The starting design is a 64-residue minibinder, two helices joined by a loop, and it finds no well-defined position on its target, an HTH tetR-type domain-containing protein. Every structure and effect described here comes from computational prediction, not measurement.

Target sequence: MDEAFLTLLAKKDFEYITVKEICEVAGVNRSTFYLHYETMSDLLSESISRINEQFLAYMEKDSDAFSAKLRNCPRDELYLITPDYLTPYLSYIKNNKRLFRTATENAAVLGMDKSYDRMFRHVFTPILDRYGVLQQDRPYIMAFYIRGLMAIISEWLKNDCTDSITYVTGVIQQCVKMPQSETMNAV

Starting binder sequence: MTKEEQKKQLRRFKKLAKFFLKFAIEEAEKNPGNPLPGILASVAFNFQMAMMADAIEELLDEEE

A model of the two together, with the target as the first chain:
């Protein structure tokens, strides 16, 4: 059922996915669905938890070794801003758009910058070192990615999430590929 | 929906954000050709989603 659900979620918004569709794709009857789940949200949570268990097992190894590996990775791909990875997020945001709009409009909520800053620096410093990003540029680059992506999400929420998830994903991908790629070529 | 349902969904959203944050870090390791803009965008997005979930949970508690 989890695989059927993620397949359908890639094609349409969560609120339009029916138990009938999931059962048809999964090859089970409705009684099998209700044996395990009360709601569609329960199925979503289980799908995420199953994937998360595999991911957490992988990440339980030394985080400092992981940071060192980030310093050593080749640097030539866009990969993790795709419909498959964004759709569950954007669907949840759309389904709860009043709460998310309030959060994006509340400066105190967004003012948790110090916690963001420490954790973000820890994860990003090895990557930025490897790409040769000048130390003085890093606050601006990190601010762009942290706040720029939220600006896109905030605008979508401001417009009541009217544009499709596929469209917004495409906008995010466009912005990530902004013509500042020449920073990797600057010496 | 009720506050309990919202909190339940919010915890699931936070788990998703934590999962993709760790996944983005792992993908940077597994796929060594990943470009800096894509890596930064993915890590920043997921980190920020996790933090927003915490902020929303705080807002729900204050309205009680």
């Amino acid at each position: 059922m989890d695989e059927a659900f993620l397949t359908l979620l890639a094609k349409k918004d969560f609120e339009y996915i029916t138990v009938k569709e999931i059962c048809e794709v999964a090859g089970v009857n409705r009684s099998t669905f209700y044996l395990h789940y009360e709601t569609m949200s329960d199925l979503l949570s289980e799908s995420i938890s199953r994937i998360n268990e595999q991911f957490l097992a992988y990440m339980e190894k030394d985080s400092d070794a992981f940071s060192a590996k980030l310093r050593n990775c080749p640097r030539d791909e866009l990969y993790l801003i795709t419909p498959d990875y964004l759709t569950p997020y954007l669907s949840y945001i759309k389904n709860n758009k009043r709460l998310f709009r309030t959060a994006t409009e509340n400066a105190a909520v967004l003012g948790m910058d110090k916690s963001y800053d420490r954790m973000f620096r820890h994860v990003f410093t090895p990557i930025l070192d490897r790409y040769g990003v000048l130390q003085q540029d890093r606050p601006y680059i990190m601010a762009f990615y942290i706040r720029g992506l939220m600006a896109i999400i905030s605008e979508w929420l401001k417009n009541d999430c009217t544009d499709s998830i596929t469209y917004v994903t495409g906008v995010i991908q466009q912005c990530v590929k902004m013509p500042q790629s020449e920073t990797m070529n600057a010496v | 929906m009720t506050k309990e349902e919202q909190k339940k969904q919010l915890r699931r959203f936070k788990k998703l954000a934590k999962f993709f944050l760790k996944f983005a870090i792992e993908e940077a390791e597994k796929n060594p050709g990943n470009p800096l803009p894509g890596i930064l965008a993915s890590v920043a997005f997921n980190f920020q989603m996790a933090m927003m979930a915490d902020a929303i949970e705080e807002l729900l508690d204050e309205e009680e």

Each new design is made from, and compared with, the best one so far, called the working design. All mutations are in the binder.

The first design carries Phe19Lys and Ala28Gly, both in helix 1, and scores below the start. Neither design docks reliably, so contacts cannot explain the difference, although glycine generally makes a helix less stable. Both mutations are dropped.

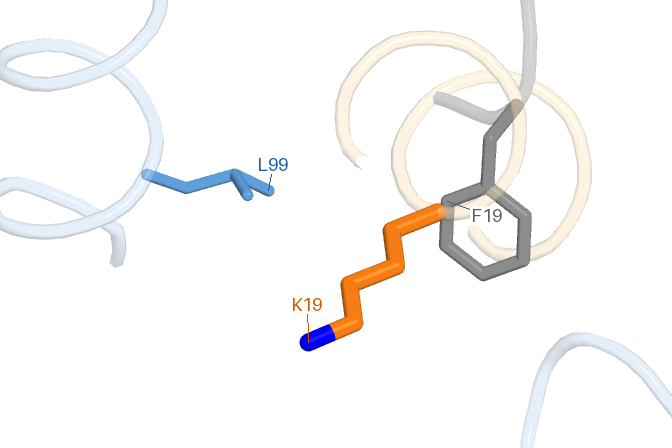
Phe19Lys is shown near target Leu99, with the old binder laid onto the new pose, the old side chain gray, the new one orange and the target blue. Throughout, dashed lines are the polar contacts of just the one model drawn; the text follows the consensus of the predictions, so the two can differ.

With Gly38Asp, near the beginning of helix 2, predicted binding is stronger. The binder now takes up a defined position, in which Asp38 rests against target Tyr79 and Leu80 and hydrogen-bonds to the backbone of target Leu80 and Ile81. A carboxylate suits the exposed backbone NH groups of a loop, and probably supplies an anchor that glycine could not. This becomes the working design.

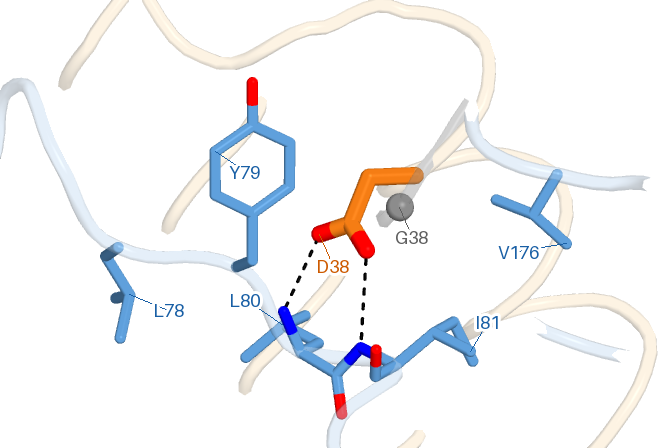
Gly38Asp is shown beside the target loop from Leu78 to Ile81.

Phe13Pro, Phe23Val and Phe47Asp together are predicted to be severely damaging. In the working design, Phe13 lies against target Tyr89, Tyr92 and Phe100, Phe23 against target Leu78 and Leu80, and Phe47 against target Met119 and Phe120. The variant no longer settles into place and is discarded. A proline within helix 1, a smaller side chain and a charge facing a nonpolar patch could each contribute.

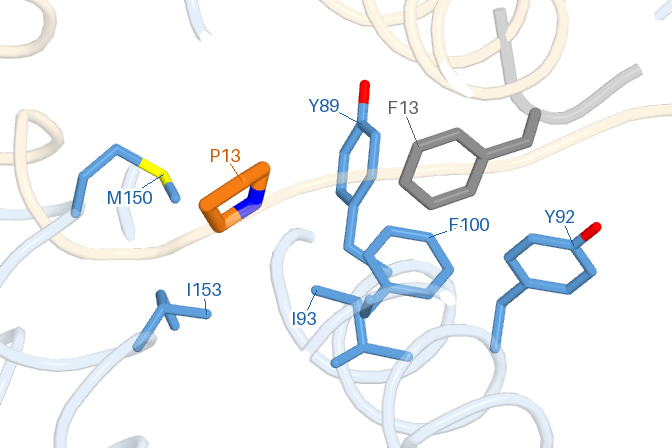
Phe13Pro is laid onto the earlier pose, near target Tyr89, Tyr92 and Phe100.

Leu16Met with Pro37Ser leaves predicted binding about the same. Met16 keeps leucine's packing and backbone hydrogen bond with target Tyr89, while exchanging target Phe55 for Pro88. Position 37 trades a contact with target Gln180 for a hydrogen bond to the backbone of target Val176. The binder shifts and loses touch with target Tyr58 and Val123, so gains and losses may cancel. Neither mutation is kept.

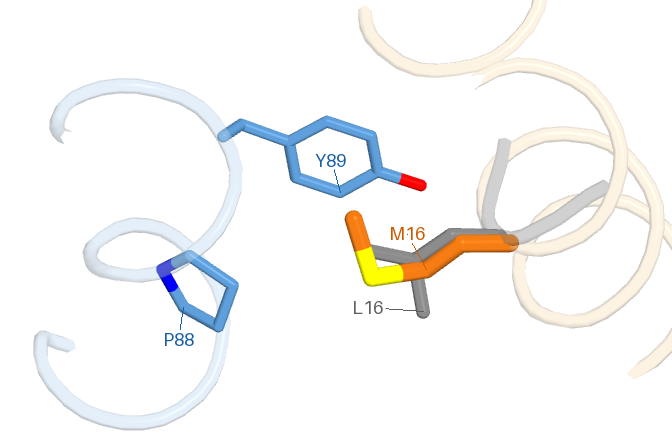
Leu16Met is shown by target Pro88 and Tyr89, with the old binder superimposed on the new pose.

The pair Pro35Val and Ser42Asp is expected to hurt. Beforehand, Pro35 in the binder's loop touches target Tyr79, while Ser42 meets target Leu80 and hydrogen-bonds to target Tyr85. Afterwards the binder's placement is uncertain. Burying a carboxylate beside a leucine may be costly, but so may loosening the loop by removing its proline. The working design stands.

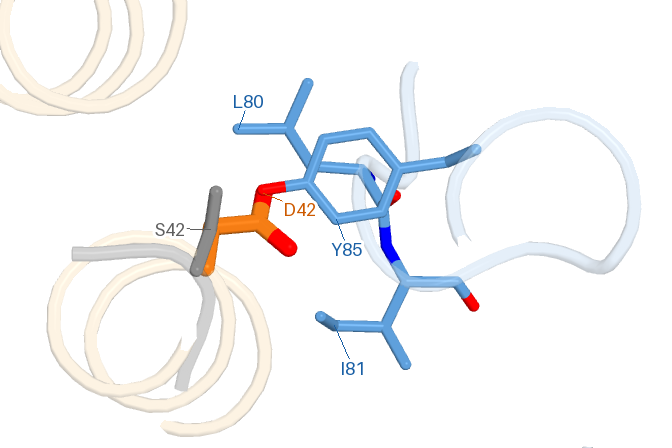
Ser42Asp is laid onto the earlier pose, near target Leu80, Ile81 and Tyr85.

A design with Arg12Met and Asn34Leu scores above the working design. Arg12 leans on target Tyr58, whereas Met12 only grazes target Phe55. Leu34 preserves the hydrogen bond from its backbone to target Tyr131 and adds packing against target Tyr79, a ring that suits a nonpolar neighbor. Elsewhere, binder Phe45 reaches target Tyr85 while several other contacts lapse. Neither mutation can be credited alone, and both are carried forward.

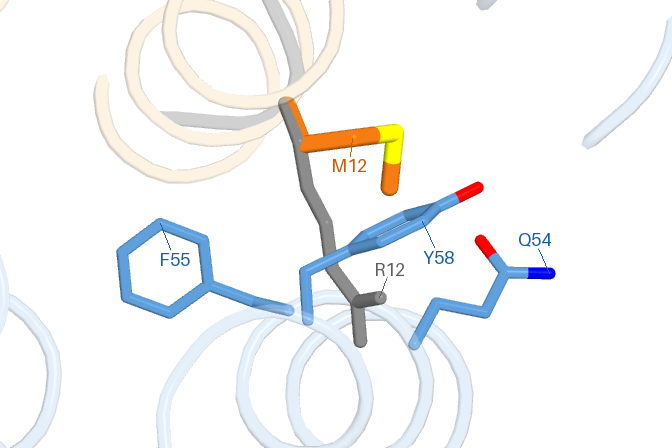
Arg12Met is shown near target Gln54, Phe55 and Tyr58, with the old binder superimposed on the new pose.

Ala44Ser is predicted to be tolerated, with no clear gain. Both side chains sit against target Tyr145, and serine adds a hydrogen bond to that residue's backbone. The bond may only repay the cost of stripping water from the hydroxyl. Alanine stays.

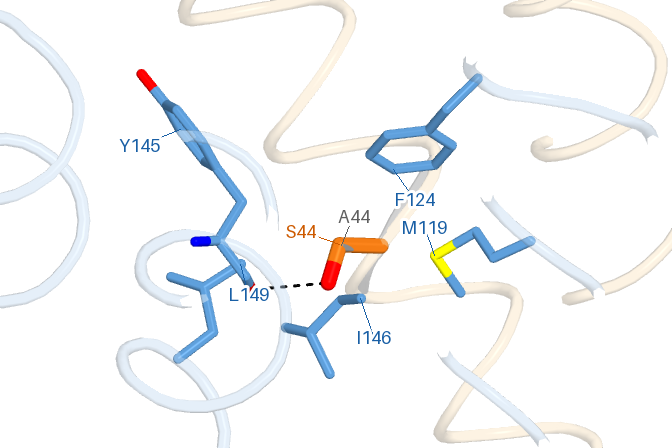
Ala44Ser is shown among target Phe124, Tyr145 and Ile146, with the old binder superimposed on the new pose.

When Glu29Lys, Pro37Met and Leu40Val are combined, predicted binding is much weaker. Leu40 reaches target Phe124, Leu128 and Tyr145, but the shorter valine misses Leu128. The binder shifts, and its Phe45 leaves target Tyr85. Positions 29 and 37, previously in glancing contact, now offer a backbone hydrogen bond to target Arg130 and packing against target Tyr145, respectively. Poorer filling of the hydrophobic patch is a plausible cause, though not an isolated one, and all three are dropped.

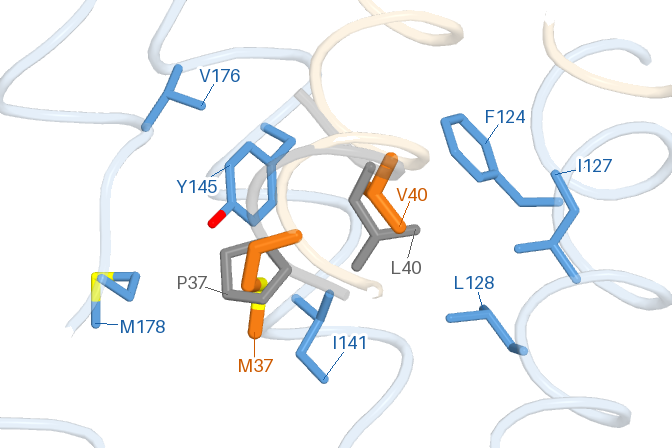
Leu40Val and Pro37Met are shown with target Phe124, Leu128, Tyr145 and Val176.

Leu10Ile with Leu16Phe is predicted to be advantageous. Position 10 gives up a backbone hydrogen bond to target Tyr92 and merely brushes target Tyr92 and Phe100. Phe16 leaves target Tyr89 and spreads across target Ile51, Gln54 and Phe55. Nearby, binder Lys15 hydrogen-bonds to the backbone of target Leu9 and Ala10, and binder Phe19 meets target Ile48. This broader engagement of helix 1 may explain the gain, and both mutations join the working design.

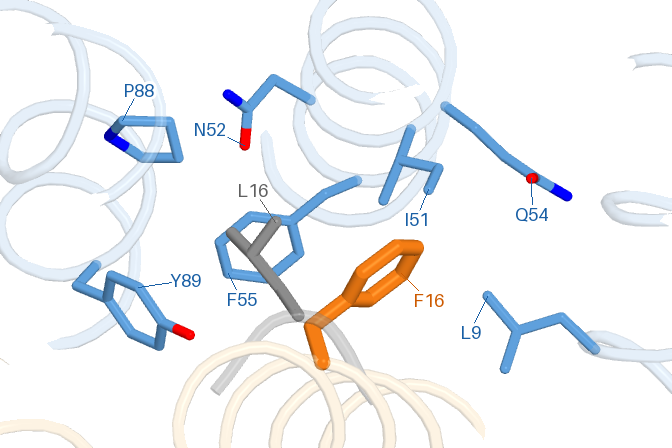
Leu16Phe is shown with target Ile51, Gln54, Phe55 and Tyr89.

The reversion Phe16Leu, paired with Phe23Leu, scores about level with the working design. Leu16 keeps target Ile51 and recovers the packing and backbone hydrogen bond with target Tyr89. Position 23 exchanges target Leu44, Ser45, Ile48 and Tyr79 for Leu78. Binder Met49 gains target Ile93, but binder Lys30 approaches the like charge of target Arg75. Helix 1 seems to have alternative arrangements of similar value, and both phenylalanines are retained.

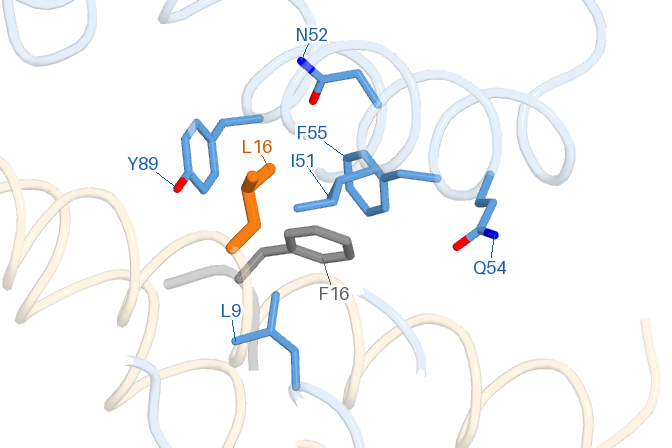
Phe16Leu is shown with target Ile51, Gln54, Phe55 and Tyr89.

Phe20Asn, Ser42Ala and Gln48Ile together are expected to help. Phe20 lies against target Ile48, Ile51, Asn52 and Tyr85, whereas Asn20 hydrogen-bonds to target Tyr89. Ala42 loses serine's bond to the backbone of target Tyr79 but stays against target Leu80. Binder position 48 replaces a hydrogen bond to the backbone of target Ile146 with packing among target Ile146, Leu149 and Met150, a nonpolar setting that should suit isoleucine. The binder also shifts, bringing its Phe16 onto target Tyr89 and its Asp38 onto target Leu78. The contributions cannot be separated, and all three mutations are kept.

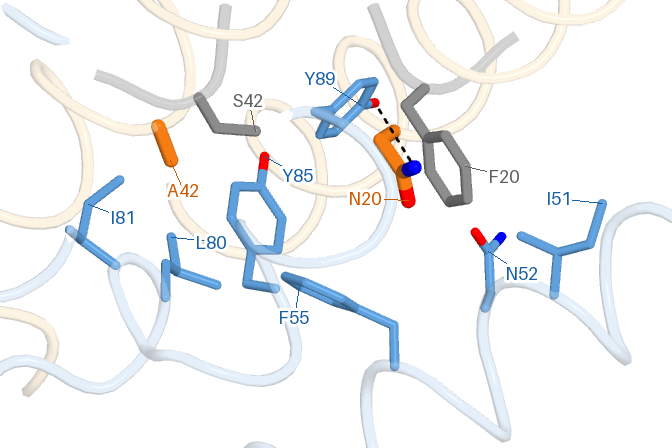
Phe20Asn and Ser42Ala are shown with target Ile51, Leu80, Tyr85 and Tyr89.

A design with Phe13Tyr, Asp38Ile and Phe45Tyr scores far below the working design. Both tyrosines keep the contacts of the phenylalanines they replace. Ile38, however, touches target Glu77 and Ile81 and makes none of aspartate's hydrogen bonds to the backbone of target Tyr79, Leu80 and Ile81. Losing that anchor is the likeliest cause, given the effect of Gly38Asp alone, although burying new hydroxyls may add to the cost. None is retained.

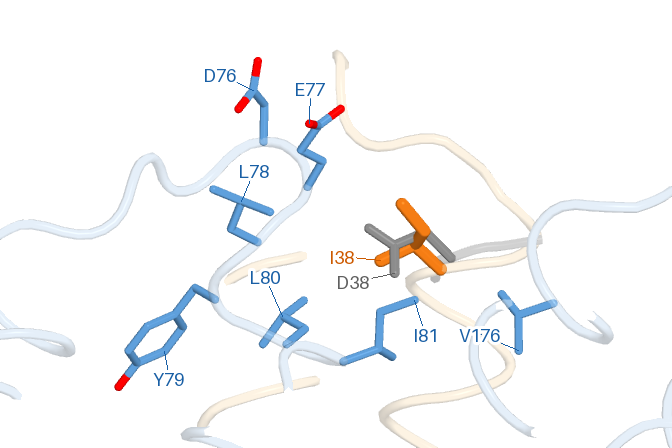
Asp38Ile is shown beside target residues Asp76 to Ile81.

With Gln9Arg and Glu26Leu, predicted binding is weaker. Arg9 keeps glutamine's contact with target Tyr92 and extends to target Tyr58, Met59 and Glu60, hydrogen-bonding to the Tyr58 backbone. Leu26 finds target Phe14, where glutamate has no consistent partner. Yet binder Asn20 loses its bond to target Tyr89, and binder Asp38 loses target Leu78 and its bond to target Tyr79. The new peripheral contacts may draw the binder away from more valuable ones, and the pair is set aside.

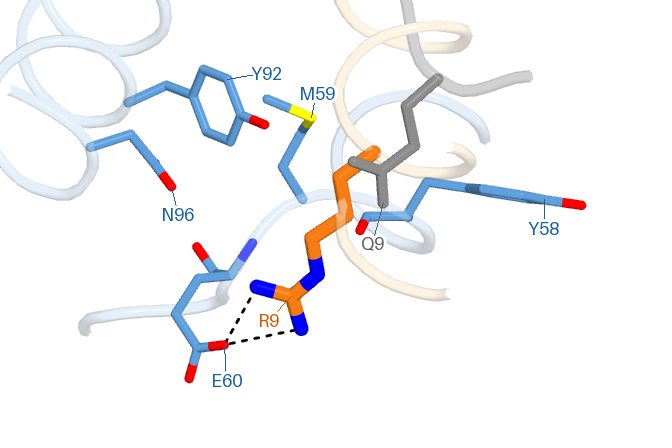
Gln9Arg is shown with target Tyr58, Met59, Glu60 and Tyr92.

Glu4Lys makes no appreciable difference to predicted binding. Neither side chain holds a lasting contact with the target from this end of helix 1, which probably explains why reversing the charge matters so little. Glutamate remains.

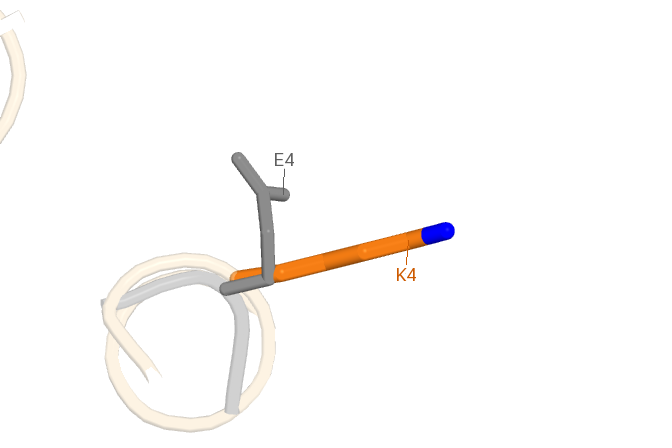
Glu4Lys is shown with the old binder superimposed on the new pose and no target residue near enough to draw.

Phe16Leu with Met51Gln is predicted to be tolerated, without benefit. Leu16 loses target Pro88 but stays against target Tyr89 and adds a backbone hydrogen bond to it. Gln51 keeps methionine's contact with target Tyr116 and exchanges target Gly111 for Met112. Each replacement appears to do much the same job as its predecessor, and the working design is unchanged.

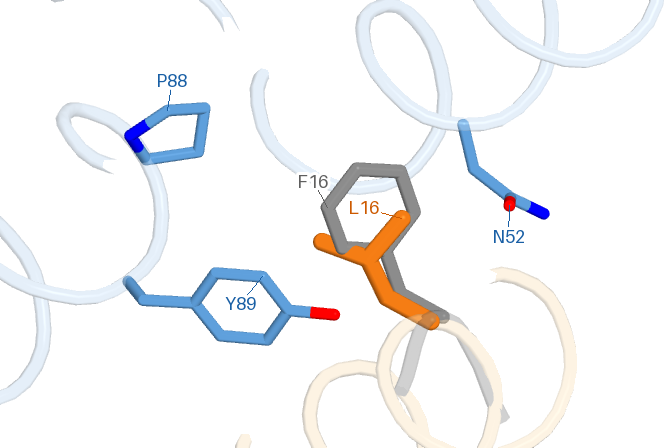
Phe16Leu is shown near target Asn52, Pro88 and Tyr89, with the old binder superimposed on the new pose.

The best design overall carries Leu10Ile, Arg12Met, Leu16Phe, Phe20Asn, Asn34Leu, Gly38Asp, Ser42Ala and Gln48Ile. It scores far above the start, and its interface is predicted with confidence.

Final binder sequence: MTKEEQKKQIRMFKKFAKFNLKFAIEEAEKNPGLPLPDILAAVAFNFIMAMMADAIEELLDEEE

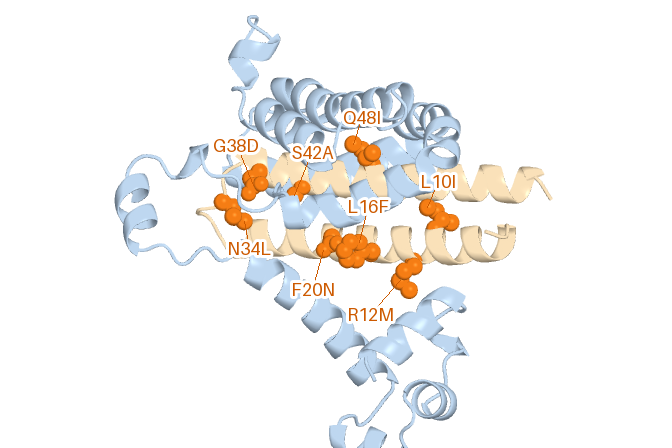
The whole final complex is shown with the target pale blue, the binder pale orange and the side chains that differ from the start as orange spheres.

Against this target, the predictions favor a broad hydrophobic interface held in place by a few hydrogen bonds. The clearest preference is for aspartate at binder position 38, facing the backbone of the target loop from Tyr79 to Ile81. In the best design, binder Asn20 and Asn46 also hydrogen-bond to target Tyr89.

The nonpolar preferences rest on grouped mutations and are less certain. Along helix 2, they point to Leu40 against target Phe124 and Tyr145, a small uncharged residue at 42, phenylalanines at 45 and 47, and isoleucine at 48 among target Ile146, Leu149 and Met150. Binder Phe13 fits the target's aromatic cluster of Tyr89, Tyr92 and Phe100, and binder Leu34 covers target Tyr79. Binder positions 4, 16, 44 and 51 accept the alternatives tried. The predictions disfavor designs that remove the aspartate anchor, put charges against nonpolar patches, shorten well-packed leucine at 40, introduce proline or glycine into helix 1, or gain peripheral contacts at the expense of central hydrogen bonds.